# Single-residue replacements in an antibody Fv against an Agrobacterium vitis protein

The target was the carrier domain-containing protein of Agrobacterium vitis.

Target sequence: MTMCDEQAQAQAQAQAQAQALVRHLIAESTEGRVDGATIEDAQGLHEFGIDSLATVSLLVSLAEKTHVDLEDFLDDLETPRSVGELVSLAKTFMLSKPIDA

Starting Fv, numbered sequentially along each chain: VH: DVQLQESGPSLVKPSQTLSLTCSVTGDLKRYSWSSWIRKFPGNRLEYMGYVYGRDYARYNPSLKSRISITRDTSKNQYYLDLNSVTTEDTATYYCANSSLGYWGQGTLVTVSA VL: DIVLTQSPATLSVTPGNSVSLSCRASQSVYTFFHWYQQKSHESPRLLIKAASESVSGIPSRFSGSGSGTDFTLSINSVETEDFGMYFCQQDFGFPYTFGGGTKLEIK

Predicted complex (target, then binder):
Amino acid sequence: MTMCDEQAQAQAQAQAQAQALVRHLIAESTEGRVDGATIEDAQGLHEFGIDSLATVSLLVSLAEKTHVDLEDFLDDLETPRSVGELVSLAKTFMLSKPIDA
Amino acid sequence: DVQLQESGPSLVKPSQTLSLTCSVTGDLKRYSWSSWIRKFPGNRLEYMGYVYGRDYARYNPSLKSRISITRDTSKNQYYLDLNSVTTEDTATYYCANSSLGYWGQGTLVTVSA
Amino acid sequence: DIVLTQSPATLSVTPGNSVSLSCRASQSVYTFFHWYQQKSHESPRLLIKAASESVSGIPSRFSGSGSGTDFTLSINSVETEDFGMYFCQQDFGFPYTFGGGTKLEIK
Repeated sequence: MTMCDEQAQAQAQAQAQAQALVRHLIAESTEGRVDGATIEDAQGLHEFGIDSLATVSLLVSLAEKTHVDLEDFLDDLETPRSVGELVSLAKTFMLSKPIDA
Repeated sequence: DVQLQESGPSLVKPSQTLSLTCSVTGDLKRYSWSSWIRKFPGNRLEYMGYVYGRDYARYNPSLKSRISITRDTSKNQYYLDLNSVTTEDTATYYCANSSLGYWGQGTLVTVSA
Repeated sequence: DIVLTQSPATLSVTPGNSVSLSCRASQSVYTFFHWYQQKSHESPRLLIKAASESVSGIPSRFSGSGSGTDFTLSINSVETEDFGMYFCQQDFGFPYTFGGGTKLEIK
């Protein structure tokens, strides 16, 4: 396995874990009304009743689970509007250096 | 590194509020999240909740409205309040960072008449 | 709540031998899973993060493996300083939970 193949595998694993975490957090926010396994990246967060304020709450939960400080991202952070955008942000947090490292 | 130390009473009567302080020193930029954990007699650990920033806290549902975790940024202190305690709340209480990689020394709190 | 079941409850070992501790989750926690050591009169100490990632300052004889529901902590060539309690912990689903512990003691 080459260095490029190893990097691609690490990215795919991070993607899968980010998807699992985001789907879980969305399902929690609906108090179980939506099965996380049915959530698709193309869906908008509004489909789950998640408005701008609830999106901030999801970001705080995501930052806590990935051990990042949201203040380090605020200047460059665009508020996600879709599941896929939230997954991409989760992946970014997972690949960043945690505050307690 | 950061150092964490719990302080507060070692004995509390049933029905009272248990109030503990976590004092944080060292590299404060690496401590934006604060968690509370307790260990019951018999080695059972329970995650109680956390606080981040000014207003963001999340609590174990088993503690419901009995628990409050707050902070005073000017003092680098975090506070645990647990209302209406019973003897079942007797435990060693710890504060810790987000990843639970840094823990305080722990403080034993006994709830007894 | 996600239940973590540790086995065995007690493990007796002669120093120099290797051991494995097991923790099983009631549902997948992926790799949001960590191992802690707690010696008498001390605070818990993080040993392995994210199922298998090393932690600075922890001897290399400690290693972790597994993902999903079945996790193992391995201690290669146990030293006398390793005796004490070991706890697993998940932070995938809130509330976060701990296993009941495995006591590692001298045989």

All structures and effects on binding reported here came from computational prediction rather than laboratory measurement.

Trial 1. Heavy W33F was expected to raise affinity for the target. The tryptophan had rested against target V60, A63 and E64 and hydrogen-bonded to the V68 backbone. Phenylalanine kept the packing without that bond, while new contacts appeared, including heavy R30 with target I99 and light D91 with target K65. The smaller ring may have let neighboring loops settle closer. This variant became the parent, the best design so far and the basis for further replacements.

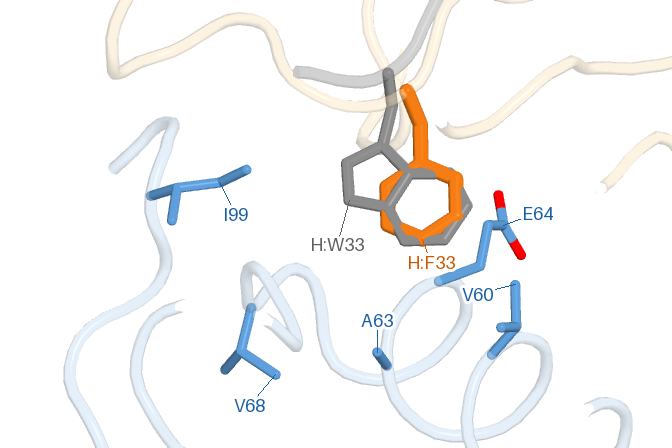
Heavy W33F near target V60, A63, E64 and V68, with the old side chain gray, the new one orange and target residues blue. Each close-up shows one of several predicted models, with close polar atoms joined by dashes; some don't hold up in repeat predictions, and the text doesn't count them.

Trial 2. With heavy Y52L, predicted affinity fell sharply from that of the parent. Tyrosine had lain against target V60 and L70 and hydrogen-bonded to D69 and the L70 backbone. Leucine, whose side chain cannot form such bonds, touched only target S57 and V60 in a shifted pose. The tyrosine therefore appeared to help position the Fv.

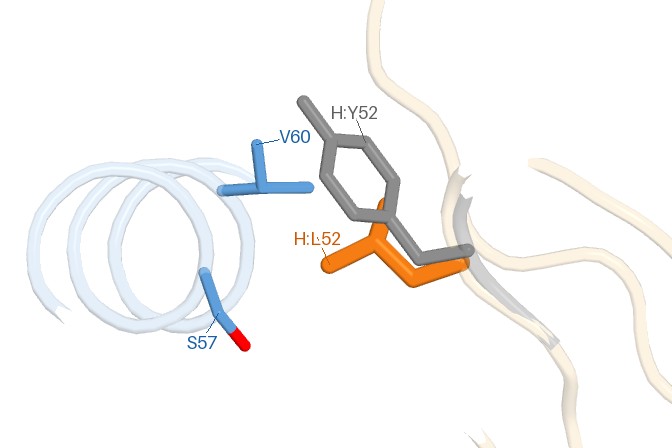
Heavy Y52L near target S57 and V60, with the parent laid onto the new pose.

Trial 3. Heavy F33R, when modelled in the parent, seemed highly unfavorable to binding. No reliable pose emerged, so the arginine's contacts could not be assessed. A flexible, charged chain was probably a poor substitute for a ring covering target V60 and A63, even with acidic E64 nearby.

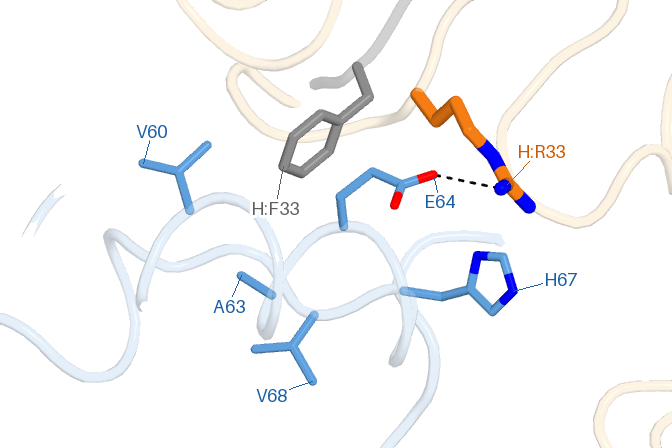
Heavy F33R with target V60, A63, E64, H67 and V68.

Trial 4. With light Y96R in place, the variant was predicted to roughly match the parent as a binder. Tyrosine had packed and hydrogen-bonded with target E64, whereas arginine formed a salt bridge to that residue and bonded to its backbone. Heavy S98 meanwhile lost its contacts with target E64 and H67, possibly offsetting the charge pairing. The replacement was not kept.

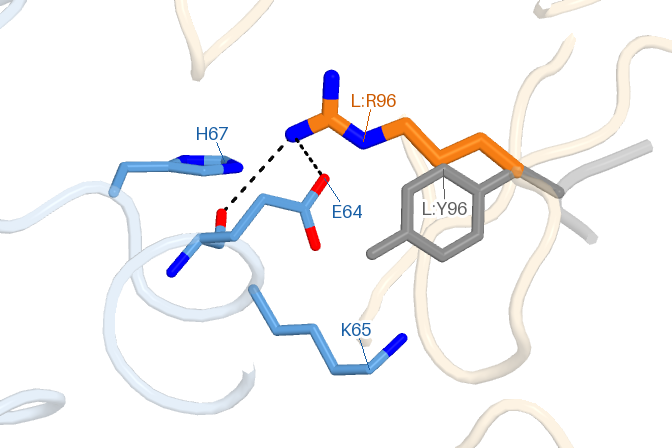
Light Y96R beside target E64, K65 and H67.

Trial 5. Light F92Y was expected to lower affinity greatly. Phenylalanine had nestled against target A20, L21 and H24. Tyrosine gained a hydrogen bond to the target A20 backbone but packed only with H24, and heavy N97 and S98 lost hydrogen bonds elsewhere. Accommodating a hydroxyl at this largely nonpolar patch apparently cost more than the new bond returned.

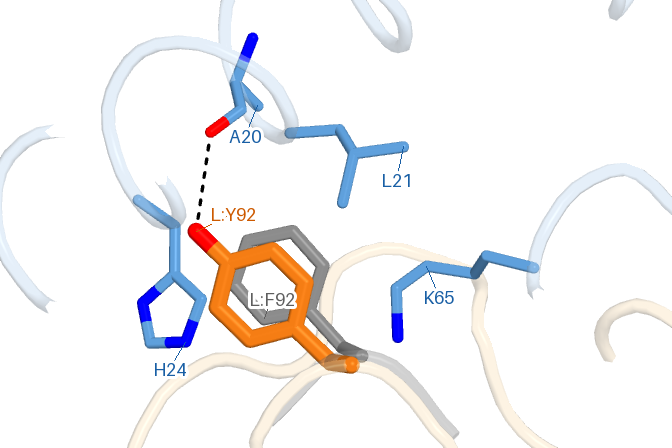
Light F92Y with target A20, L21, H24 and K65.

Trial 6. After heavy S98A, computed affinity was much diminished versus the parent. Serine had contacted target E64 and hydrogen-bonded to H67, while alanine only grazed those residues and target D100. The backbone bond from light D91 to target K65 also disappeared. Since alanine lacks only the hydroxyl, that group seemed important here.

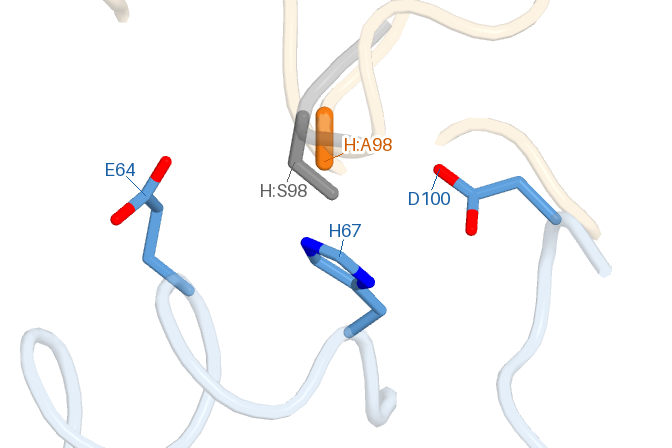
Heavy S98A near target E64, H67 and D100.

Trial 7. Light D91W appeared unfavorable to predicted binding. Tryptophan preserved the backbone hydrogen bond to target K65 and added packing against H67. However, heavy S98 lost its bond to that same histidine, and light F94 lost its backbone bond to target E28. The bulky ring may have gained its contact by disturbing more useful ones.

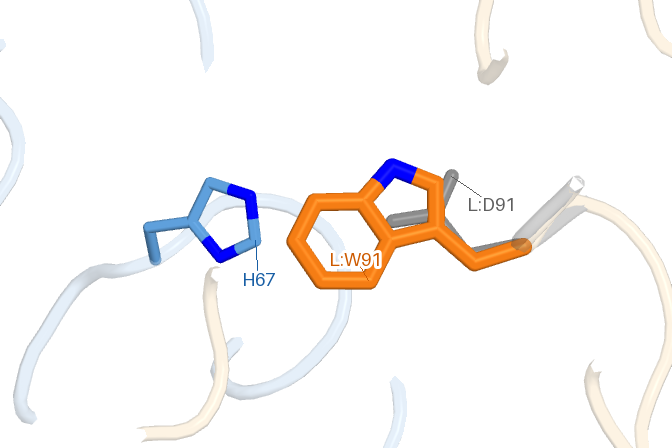
Light D91W beside target H67.

Trial 8. Heavy Y50T left the parent as by far the better predicted binder. The tyrosine had leaned on target E64, and the threonine variant could not be placed on the target with confidence. A short, branched side chain plausibly lacked the reach of the ring, although no new contacts were available to support this reading.

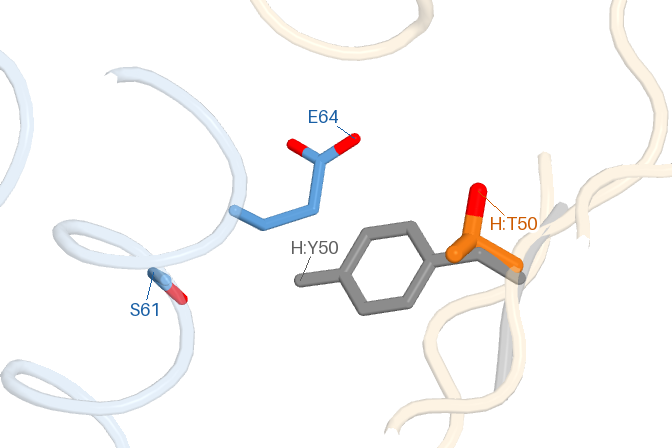
Heavy Y50T near target S61 and E64, with the variant laid onto the parent's pose.

Trial 9. Heavy Y56S was expected to leave affinity essentially intact. Tyrosine had covered target V56 and V60, whereas serine made no lasting contact. The pose shifted, giving up some other packing but bringing heavy K29 into a salt bridge with target D69 and heavy Y31 against target V60. These gains may have balanced the losses. The parent was retained.

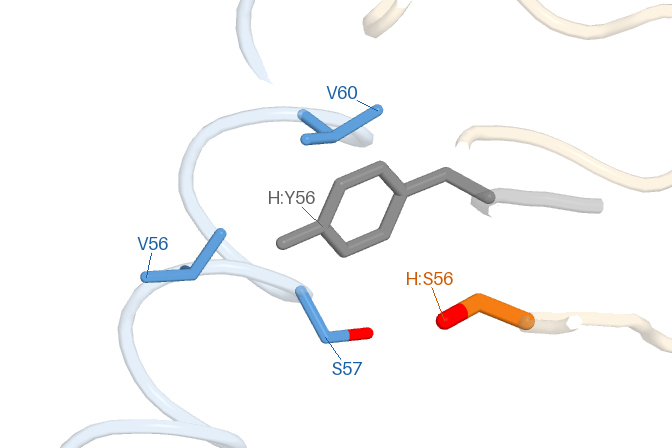
Heavy Y56S with target V56, S57 and V60.

Trial 10. For heavy F33L, modelled affinity dropped far below that of the parent. Phenylalanine had spanned target V60, A63 and E64, but the leucine variant had no dependable binding geometry. Because leucine is also nonpolar, the result suggested that this position needed the flat face of a ring as well as hydrophobicity.

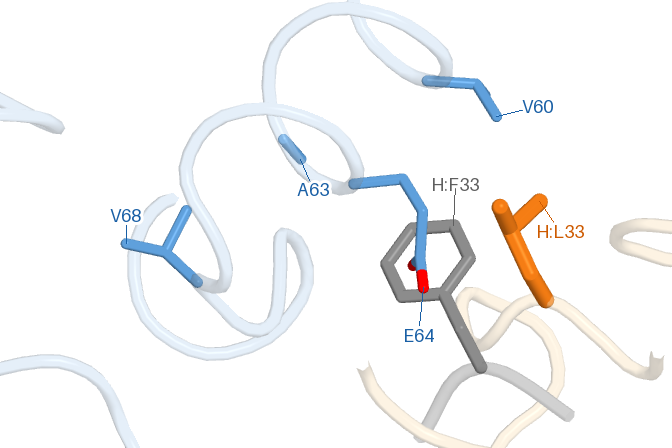
Heavy F33L near target V60, A63, E64 and V68.

Trial 11. Placed in the parent, heavy Y52W seemed strongly detrimental to predicted binding. The arrangement of the complex became uncertain. Tryptophan remained aromatic, but it was larger and lacked the hydroxyl, so it probably could not reproduce the tyrosine's bonds to target D69 and the L70 backbone.

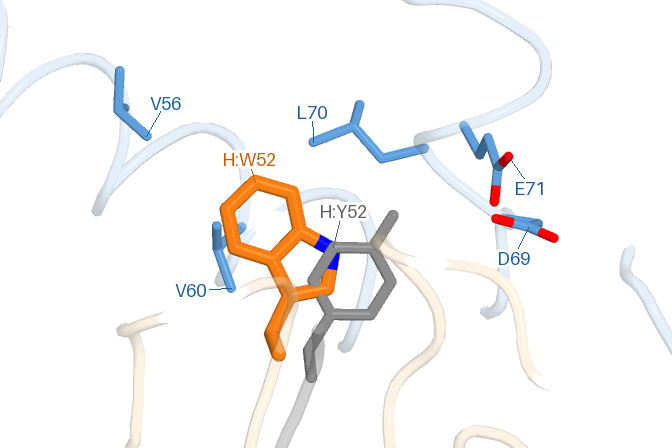
Heavy Y52W with target V56, V60, D69, L70 and E71.

Trial 12. With heavy Y52R introduced, the parent was predicted to remain much the better binder. Arginine could in principle have paired with target D69, yet no trustworthy pose was obtained. Together with the leucine and tryptophan results, this pointed to a need for tyrosine's particular combination of ring size and hydroxyl.

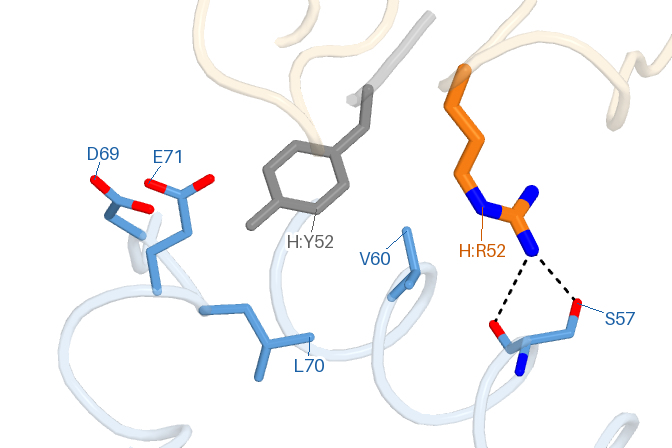
Heavy Y52R near target S57, V60, D69, L70 and E71.

Trial 13. Heavy S98P was expected to reduce affinity severely. Proline kept neither of the serine's contacts with target E64 and H67. Heavy S99 and L100 formed new contacts with that histidine, but heavy N97 lost its bond to target D100. As with alanine, the missing hydroxyl was a likely cause, perhaps compounded by proline's constraint on the loop.

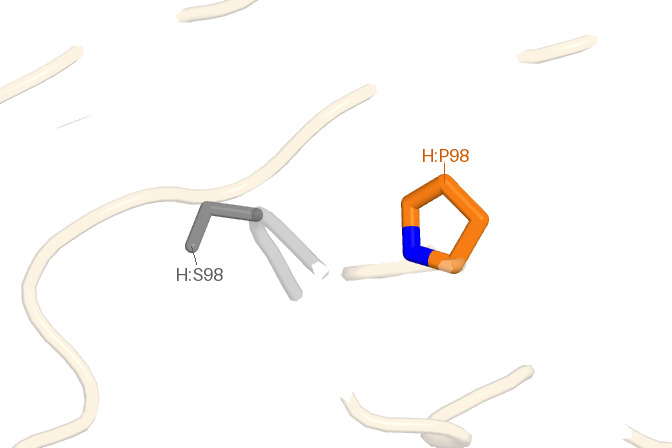
Heavy S98P, with the parent laid onto the new pose.

Trial 14. With heavy G101L, predicted affinity improved over the parent. This glycine in CDR-H3 had made no consistent contact, whereas leucine reached target D100 and packed against it. The added surface apparently outweighed the loss of two hydrogen bonds to that aspartate, from heavy N97 and the heavy S99 backbone. The variant became the parent.

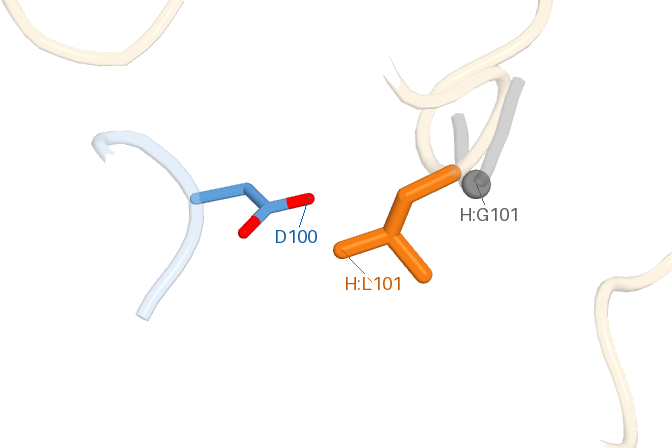
Heavy G101L beside target D100.

Trial 15. Heavy F33I, modelled in the new parent, appeared very unfavorable to binding. Of the ring's contacts with target V60, A63 and E64, isoleucine retained only the last. Heavy S32 and Y52 also lost interactions with target D69. A branched aliphatic chain again seemed unable to stand in for the aromatic face.

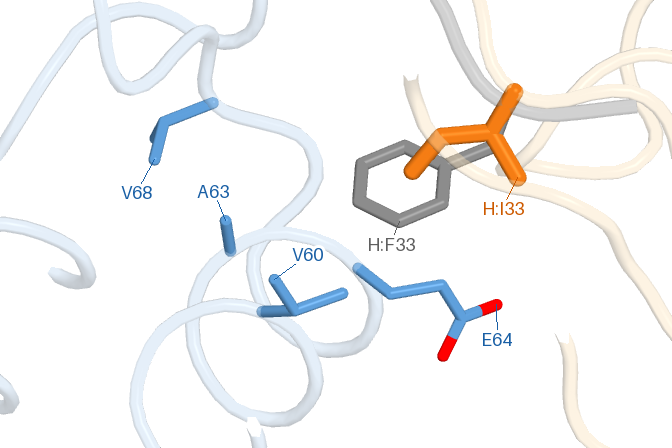
Heavy F33I with target V60, A63, E64 and V68.

Trial 16. Once heavy R30I was introduced, the parent was outperformed in predicted binding. Arginine had touched target I99 and hydrogen-bonded to the A101 backbone, while isoleucine settled against target D100. Heavy N97 regained its bond to that aspartate, and packing against target D69 passed from heavy S32 to heavy K29. The shorter side chain may have fitted the target's C-terminal tail better. The replacement was carried forward.

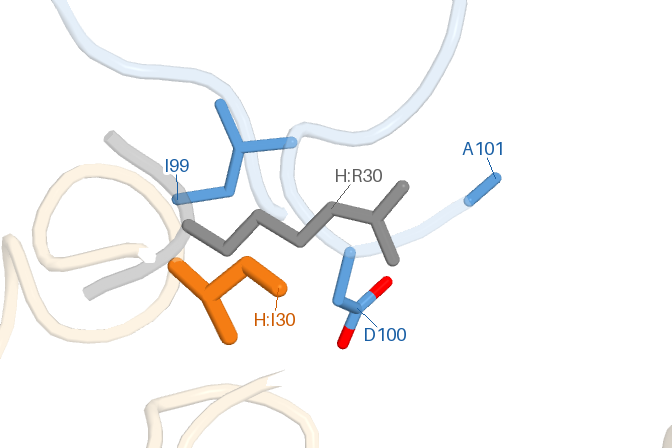
Heavy R30I near target I99, D100 and A101.

Trial 17. Heavy S99H was expected to weaken binding greatly. Histidine kept the serine's contact with target H67 and its hydrogen bond to D100, and added packing on the latter, so its own contacts did not explain the decline. The cost may have arisen elsewhere: heavy S98 lost its bond to target H67, and heavy Y52 lost contacts with target L70 and E71.

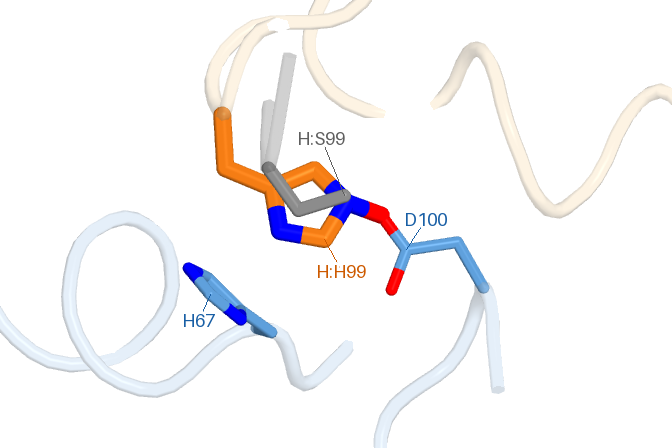
Heavy S99H beside target H67 and D100.

The best design overall came from trial 16 and combined heavy W33F, G101L and R30I with an unchanged light chain. It was predicted to bind far better than the starting Fv, and its interface was modelled with confidence.

Final sequence: VH: DVQLQESGPSLVKPSQTLSLTCSVTGDLKIYSFSSWIRKFPGNRLEYMGYVYGRDYARYNPSLKSRISITRDTSKNQYYLDLNSVTTEDTATYYCANSSLLYWGQGTLVTVSA VL: DIVLTQSPATLSVTPGNSVSLSCRASQSVYTFFHWYQQKSHESPRLLIKAASESVSGIPSRFSGSGSGTDFTLSINSVETEDFGMYFCQQDFGFPYTFGGGTKLEIK

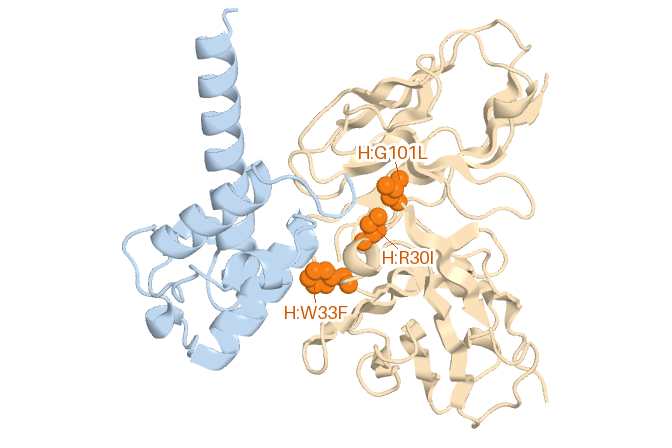
The final complex, with the target pale blue, the binder pale orange and side chains that differ from the start shown as orange spheres.

Taken together, the predictions favored specific aromatic side chains against the target's helices. Heavy position 33 did best with phenylalanine over target V60, A63 and E64, with tryptophan behind it and leucine, isoleucine and arginine far behind. Heavy Y52 combined packing with hydrogen bonds around target D69, heavy Y50 supported target E64, and light F92 suited target A20, L21 and H24 without an added hydroxyl.

At the target's loops, the predictions favored small polar serines at heavy 98 and 99, next to target H67 and D100, and aliphatic side chains at heavy 30 and 101, packed against that aspartate. Serine at heavy 56 and arginine at light 96 were tolerated without benefit. The models argued against replacing the tyrosines at heavy 50 and 52, adding bulk at light 91 or heavy 99, and introducing arginine merely because an acidic target residue lay nearby.